The surface this nanobody covers is a patch of strands and loops, edged by helices, on a histone deacetylase from Actinomycetes. All structures and binding effects here are computed, and none has been tested by experiment.

Target: MTVERVWYAAYGSNLFEKRFTYYRAGGNPPGTPRLYGGFRDPTPPARNCPLSLPGCVYFAGQSPVWSGGVAFYAHRPPPGWPVGAAARGYLLTVGQFSDLMAQEMHRQPGHGPVFDPEEVVRRGSLHLGDGHYETLWHVDDVDGIPVLTFTAPDSPLTVDLTKPSARYLSMLAGGLGESHGWPPDRILHYLSDLPGVRDFWDPEELRTVVDGRSLTGQSPDRPQPSNGPSR

Starting nanobody: QVQLVESGGGLVQPGGSLRLSCVDSRSIPVILIRNWYRQAPGKERELVAALISGYDPEYADSVKGRFTISRDNAKNTVYLQMRDLKPEDTAVYYCNLIDPLTKEETPWGQGTQVTVSS

A model of the two together, with the target as the first chain:
Amino acid sequence: MTVERVWYAAYGSNLFEKRFTYYRAGGNPPGTPRLYGGFRDPTPPARNCPLSLPGCVYFAGQSPVWSGGVAFYAHRPPPGWPVGAAARGYLLTVGQFSDLMAQEMHRQPGHGPVFDPEEVVRRGSLHLGDGHYETLWHVDDVDGIPVLTFTAPDSPLTVDLTKPSARYLSMLAGGLGESHGWPPDRILHYLSDLPGVRDFWDPEELRTVVDGRSLTGQSPDRPQPSNGPSR
Amino acid sequence: QVQLVESGGGLVQPGGSLRLSCVDSRSIPVILIRNWYRQAPGKERELVAALISGYDPEYADSVKGRFTISRDNAKNTVYLQMRDLKPEDTAVYYCNLIDPLTKEETPWGQGTQVTVSS
């Protein structure tokens, strides 16, 4: 009955495994001053796989580093929002998941939240703090193992949507190509329907961002000071 | 061929109980919307129960309080527990799974017959 492993469902920049690896193994992403501490146990996830979540990704907040909105997950999207979110599951220990959350909150590994995965499953969600990525959701089970993610505490009904930057969206596009094997047109279709993107992005400008991710010799996601949905 | 296998139907007296099972023989590591439908002779297929993780289950009014949809986390199996069965519950029962992202649905299987009679 003790839950020792969980699926982390990444719906933002951690769709791209190279970005996730800085959280896991530590290091300094090119062009950023941030040094990631890594997990206390940096063992690679035993499994990773694409996931389809029943909620919706949206963009809100304002990142000084990204100069725009960042991704959040609404497990119960408001009426009129699209239903379905593309994610990547990483099979982690509970300790690794806690170290991931610590780094999202700019804390050291070992200083992440203490939580009981069985309580998250029983309650459906668990509010650990008022930070942008301190509310846990149990979104389903895969192979008998809970799928968890983290997002904002606020209801999406009251959120002020904001425009994500081209750099941020190119990271998501790269991750969707890697994790789901989607061609550029499928990626474009997915991103263009999301709240924050559908409200603020010109479709032809968005196409340029998505196509740029698939071109050799150029990547709009380099250099980046931040690695995902965290501030 | 990718098909769901429904089982657990049979002949039962009014007031009886049955538990239907729906097994996907492929291991699919995705989150799915899970549904049970039924089709009586000469009638259209109707939704009976739906399960989305993190939501309360939804039921047709005609079965609410008598039927319970559930999932076995370890076995890729969806159940429909039917209690207090009535002659109007007589139908072939089908399950399907829907990918919430792509909206793709599993093809219909052969279903499992439930017959409620004296």
């Amino acid at each position: 009955m003790t839950v020792e492993r969980v699926w982390y469902a990444a719906y933002g920049s951690n769709l791209f495994e190279k970005r996730f690896t800085y959280y896991r193994a530590g290091g300094n992403p090119p062009g950023t001053p941030r040094l990631y501490g890594g997990f206390r146990d940096p063992t690679p996830p035993a499994r990773n796989c694409p996931l389809s979540l029943p909620g919706c990704v949206y963009f809100a907040g304002q990142s000084p580093v990204w100069s725009g909105g960042v991704a959040f997950y609404a497990h119960r999207p408001p009426p009129g929002w699209p239903v379905g979110a593309a994610a990547r599951g990483y099979l982690l220990t509970v300790g690794q998941f806690s170290d991931l959350m610590a780094q999202e909150m700019h804390r050291q590994p070992g200083h992440g939240p203490v939580f009981d995965p069985e309580e998250v499953v029983r309650r459906g969600s668990l509010h650990l703090g008022d930070g942008h990525y301190e509310t846990l959701w149990h979104v389903d089970d895969v192979d008998g193992i809970p799928v968890l993610t983290f997002t904002a505490p606020d209801s999406p009904l009251t959120v002020d949507l904001t425009k994500p930057s081209a750099r941020y969206l190119s990271m998501l596009a790269g991750g969707l190509g890697e994790s789901h094997g989607w061609p550029p047109d499928r990626i474009l279709h997915y991103l263009s329907d999301l709240p924050g993107v559908r409200d603020f992005w010109d479709p032809e400008e968005l196409r340029t961002v998505v196509d740029g991710r698939s071109l050799t010799g150029q990547s709009p996601d380099r250099p980046q000071p931040s690695n995902g949905p965290s501030r | 061929q990718v098909q769901l296998v429904e089982s657990g139907g049979g002949l039962v007296q009014p007031g009886g109980s049955l538990r239907l099972s729906c097994v996907d023989s492929r291991s699919i590591p995705v989150i799915l919307i899970r549904n049970w439908y039924r089709q009586a002779p000469g009638k259209e297929r109707e939704l009976v129960a739906a399960l989305i993780s993190g939501y309360d289950p939804e039921y047709a009014d005609s079965v609410k309080g008598r039927f319970t949809i559930s999932r076995d986390n370890a076995k890729n199996t969806v159940y429909l527990q039917m209690r207090d069965l009535k002659p109007e519950d007589t139908a072939v029962y089908y399950c399907n799974l829907i990918d919430p992202l792509t909206k793709e649905e599993t093809p219909w299987g052969q279903g499992t017959q439930v017959t409620v009679s004296s």

Numbering runs sequentially along each chain, without an antibody scheme. Replaced positions are always the nanobody's, and the residues they touch are the target's. The starting nanobody is the first running best.

Problem: S53 hydrogen-bonds to target H75 and V139 and rests on D140, while P100 lies against S52, L53 and P54. Does S to Q at position 53, with P to Y at 100, affect binding at all?

Solution: Yes, it is predicted to weaken it. Q53 trades the V139 bond for one to H138, Y100 leaves S52, and binder I52 leaves P54. The larger side chains may fit less snugly.

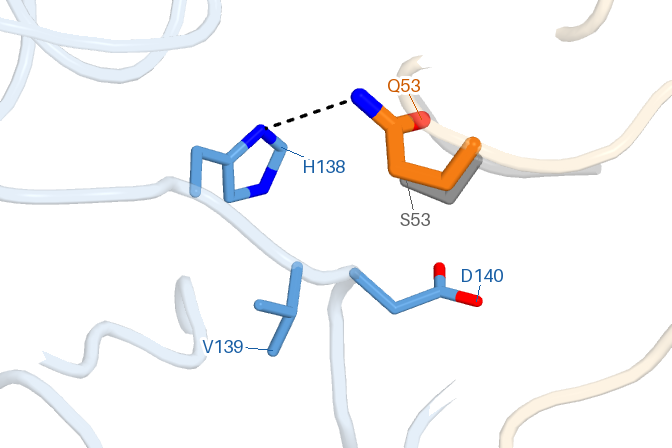
S to Q at 53, with the old side chain gray, the new orange, and target H138, V139 and D140 blue. Each close-up shows one of several predicted models, with close polar atoms joined by dashes; the text counts only contacts that most of the models share.

Problem: P29 grazes the target around C49, while Y55 bonds to the H75 backbone and leans on R76. With P to W at position 29 and Y to R at 55, is binding tightened or loosened?

Solution: Tightened, by the look of the model, and both are kept. W29 settles against C49, and R55 adds packing against H75 and a bond to the P54 backbone. Arginine suits backbone oxygens, though either replacement could be responsible.

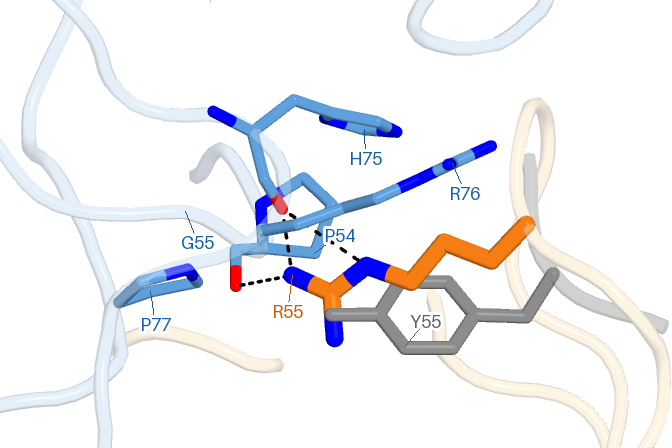
Y to R at 55, with target P54, H75 and R76.

Problem: I31 contacts target P54, D140 and V147, while L101 nestles among S52, G84, A85, A86, W182 and Y190. Where does I to V at position 31, with L to I at 101, belong: stronger binder, weaker binder, or no change?

Solution: Weaker binder, as modelled. V31 only brushes D140, and I101 loses Y190. Shortening one side chain and moving the other's branch probably loosens the packing.

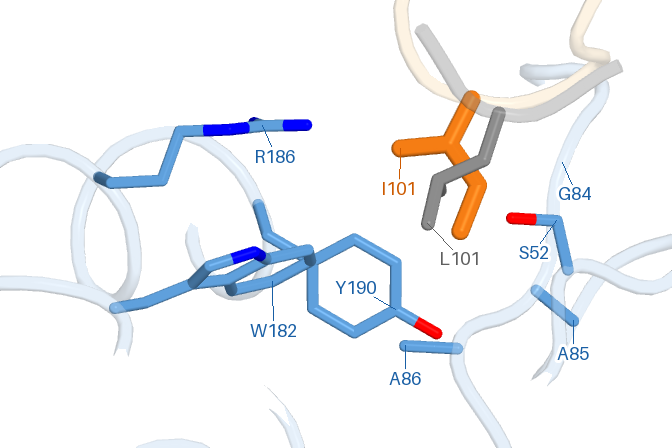
L to I at 101, with target A86, W182 and Y190.

Problem: R34 forms a salt bridge with target D140. G54 hydrogen-bonds to R76, R55 to P54 and H75, and D99 to S52. Is it a downgrade to combine R to E at position 34, G to R at 54, R to E at 55 and D to Y at 99?

Solution: Yes, a large predicted downgrade. No reliable binding arrangement emerges. Repulsion between E34 and target D140 is one possible cause.

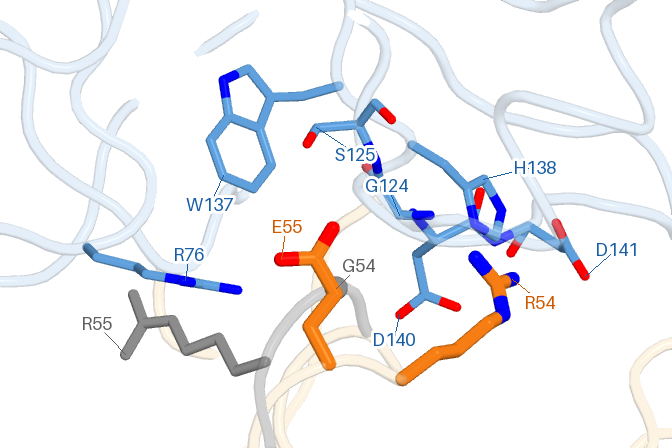
R to E at 55 and G to R at 54, overlaid on the earlier pose, with target R76, H138 and D141.

Problem: R34, G54 and D99 hold those same partners, and T102 skims target R186. Do R to Q at position 34, G to D at 54, D to Y at 99 and T to M at 102 do anything to binding?

Solution: Yes, they greatly weaken it in the prediction. The nanobody cannot be placed with confidence. Removing the salt bridge while adding an acid near target D140 and D141 may contribute.

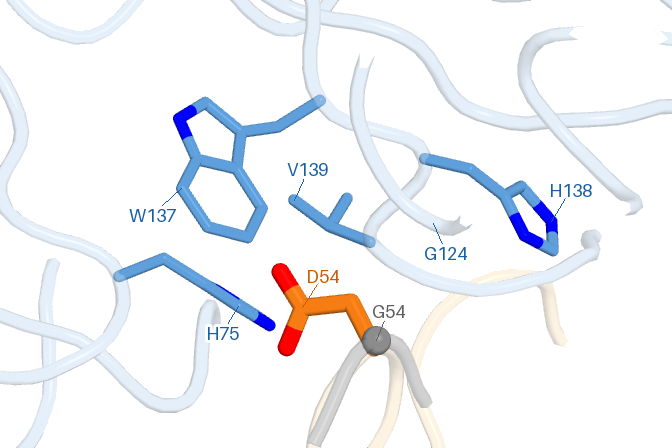
G to D at 54, overlaid on the earlier pose, with target H75 and H138.

Problem: I28 brushes target V142, and R34 pairs with D140. With I to V at position 28 and R to Y at 34, does binding tighten or loosen?

Solution: It loosens, the model suggests. V28 remains peripheral, binder I31 gains V139, and binder R55 loses packing against H75. Uncharged Y34 hardly reaches D140, so the missing salt bridge is a likely cost.

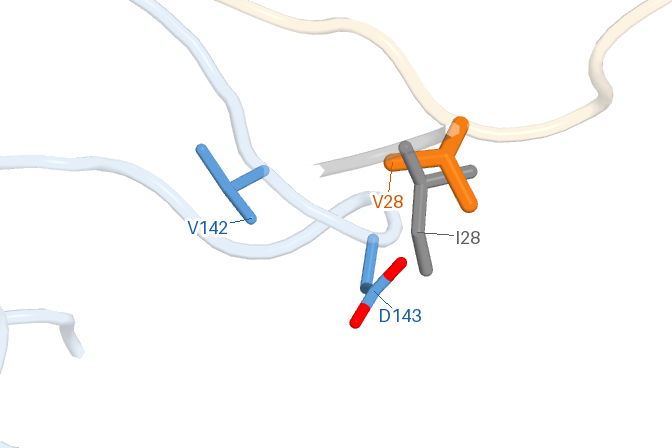
I to V at 28, the old binder overlaid on the new pose, with target V142 and D143.

Problem: S53 touches target H75 and D140, while R55 touches P54, H75 and R76. Does S to R at position 53, with R to L at 55, count as stronger, weaker, or no change?

Solution: Essentially no predicted change, so the running best stays. R53 adds bonds to V121 and H138, while L55 keeps its packing but loses the hydrogen bonds. Gain and loss may cancel.

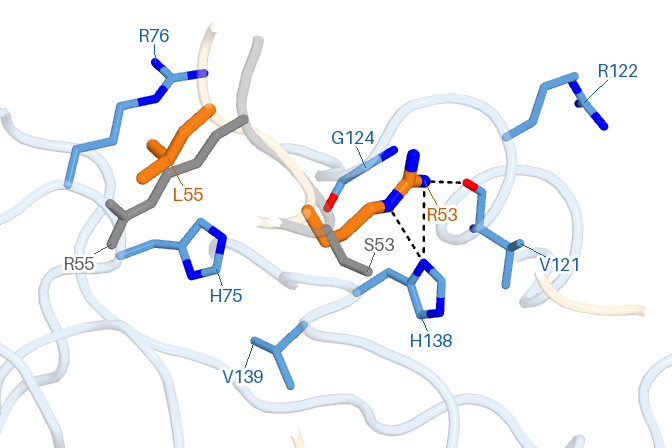
S to R at 53 and R to L at 55, with target H75, R76, V121 and H138.

Problem: I28 lightly touches target V142, and the G54 backbone bonds to R76. Is I to F at position 28, with G to R at 54, a downgrade?

Solution: No, a predicted upgrade, and both carry forward. F28 lies against D143 and G144, bonding backbone to backbone with D143. R54 rests on H138 and forms a salt bridge with D141. These gains plausibly outweigh contacts lost with target P54.

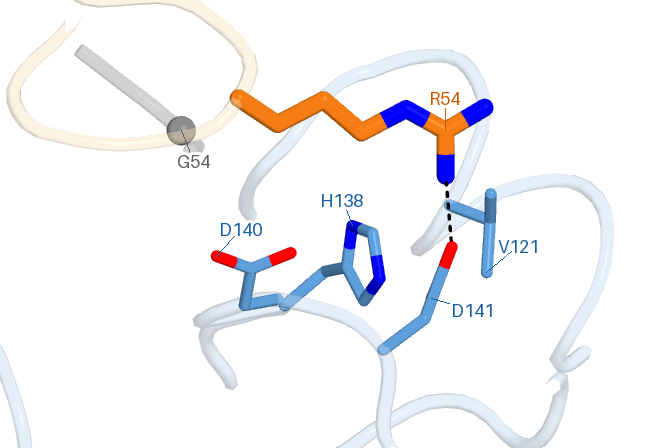
G to R at 54, the old binder overlaid on the new pose, with target H138 and D141.

Problem: W29 now rests on target D143, and T106 has no lasting contact. Do W to G at position 29 and T to S at 106 affect binding at all?

Solution: Not really: the pair is computed to be neutral and is not kept. G29 grazes V142 and D143, binder F28 loses D143, and binder R34 loses its salt bridge. The contacts do not explain why this costs so little.

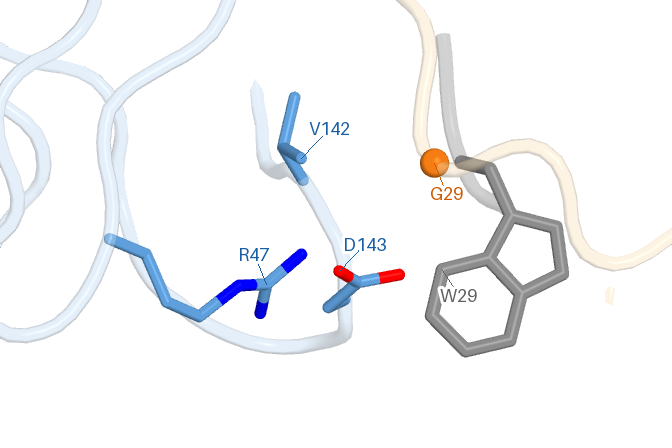
W to G at 29, with target R47, V142 and D143.

Problem: R55 now bonds to target V121 and H138, and L101 sits against W182 and Y190. With R to L at position 55 and L to P at 101, is binding tightened or loosened?

Solution: Greatly loosened, going by the prediction, which yields no dependable complex. Since L55 is tolerated in an earlier combination, suspicion falls on proline, which could bend CDR3 and underfill the leucine's pocket.

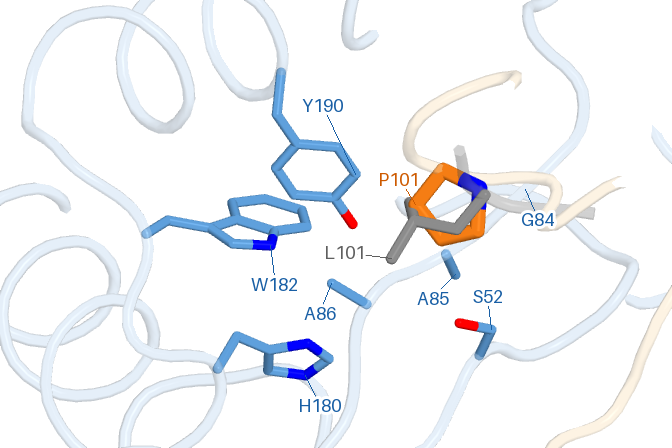
L to P at 101, with target A85, W182 and Y190.

Problem: R55 holds target V121 and H138, and D99 bonds to S52. Which bin fits R to D at position 55 with D to L at 99: stronger, weaker, or no change?

Solution: A much weaker predicted binder. D55 has no stable partner, L99 only skims S52, and binder R54 exchanges its D141 salt bridge for other contacts. Losing hydrogen bonds in both loops probably hurts.

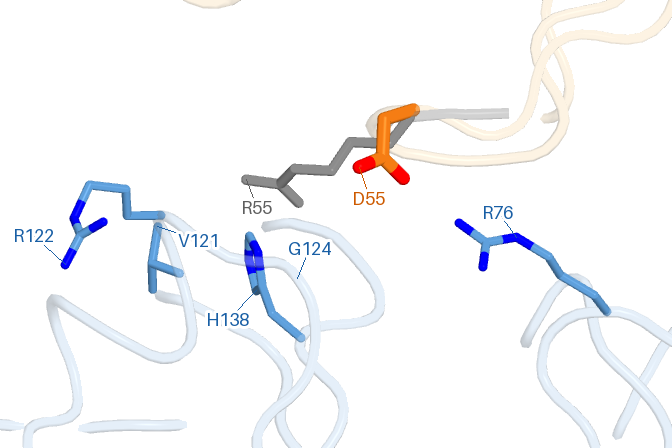
R to D at 55, with target R76, V121 and H138.

Problem: W29 leans on target D143, D56 forms a salt bridge with R76, and L32 and T106 lack lasting contacts. Should W to G at position 29, L to Y at 32, D to E at 56 and T to S at 106 together be considered a downgrade?

Solution: No, a large predicted upgrade, and all are kept. G29 bonds backbone to backbone with target S52, and binder F28 gains W7, R47 and C49. Glycine's flexibility may let CDR1 settle against the strand. Yet the replacements at 29 and 106 are neutral as a pair, so Y32, E56 or both appear necessary. Neither steadily touches the target, leaving their role unexplained.

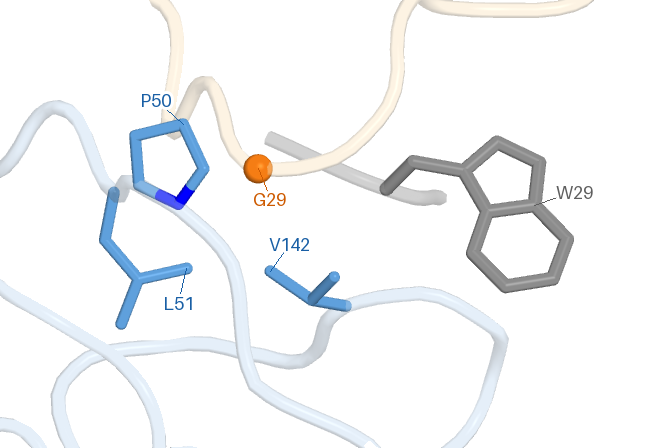
W to G at 29, the old binder overlaid on the new pose, with target P50, L51 and V142.

Problem: R54 engages target V121, G124, W137 and H138, while L101 touches S52, A85, A86, W182 and Y190. Do R to N at position 54 and L to F at 101 do anything to binding?

Solution: Yes, they are expected to weaken it sharply. N54 merely brushes D140, F101 loses A85 and A86, and binder S53 and R55 lose bonds to H75. Asparagine may be too short, and phenylalanine too bulky.

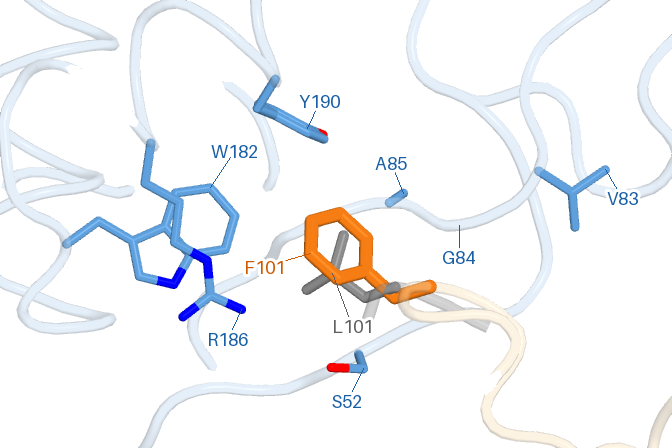
L to F at 101, with target G84, W182 and Y190.

Problem: G29 bonds to the backbone of target S52, and binder I52 rests on P54. With G to K at position 29 and I to L at 52, does binding tighten or loosen?

Solution: It loosens greatly in the model. K29 lacks the S52 bond, L52 scarcely meets P54, and binder F28 leaves W7, R47 and C49. Lysine may disfavor the loop shape that glycine allows.

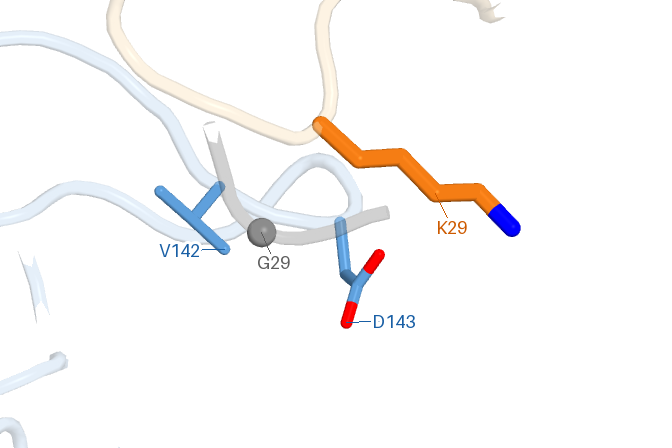
G to K at 29, the old binder overlaid on the new pose, with target V142 and D143.

Problem: V30 lies against target S52, and L101 occupies the pocket by W182 and Y190. Does V to N at position 30, with L to H at 101, make a stronger binder, a weaker one, or no change?

Solution: A far weaker one, as computed, with no trustworthy placement. Both replacements put polar groups where hydrocarbon packed, which probably makes burial costly.

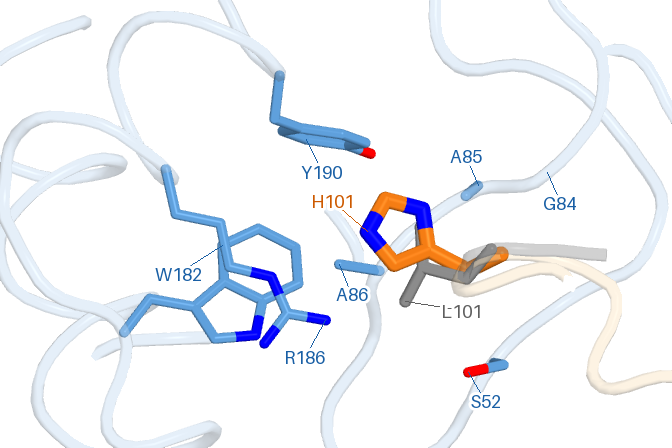
L to H at 101, with target S52, W182 and Y190.

The overall best, predicted to bind far better than the start, carries F28, G29, Y32, R54, R55, E56 and S106.

Its sequence: QVQLVESGGGLVQPGGSLRLSCVDSRSFGVIYIRNWYRQAPGKERELVAALISRREPEYADSVKGRFTISRDNAKNTVYLQMRDLKPEDTAVYYCNLIDPLTKEESPWGQGTQVTVSS

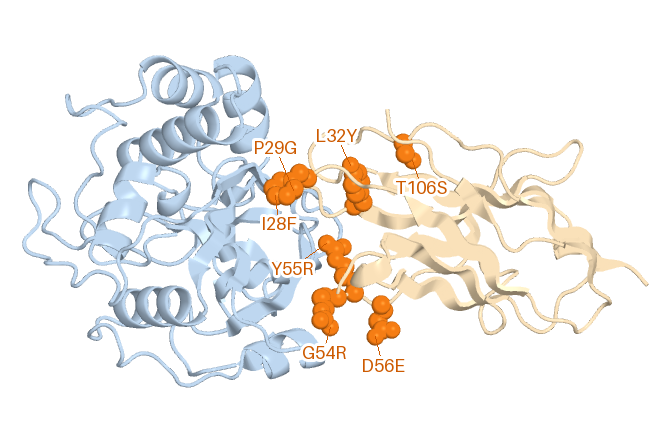
The final complex, with the target pale blue, the binder pale orange, and side chains that differ from the start as orange spheres.

In CDR1, the predictions favor an aromatic residue at 28 against target W7, R47 and C49, hydrophobic packing from V30 and I31, and R34 opposite target D140. Glycine at 29, when accompanied by Y32, E56 and S106, pairs with the backbone of target S52. In CDR2, they favor serine at 53 and long hydrogen-bond donors at 54 and 55, where arginines reach the target backbone. In CDR3, they favor D99 bonding to target S52 and leucine at 101 against W182 and Y190.

They disfavor acids at 54 or 55, replacing R34 or D99, lysine at 29, and reshaped or polar side chains at 101, although each of these warnings comes from replacements made in combination.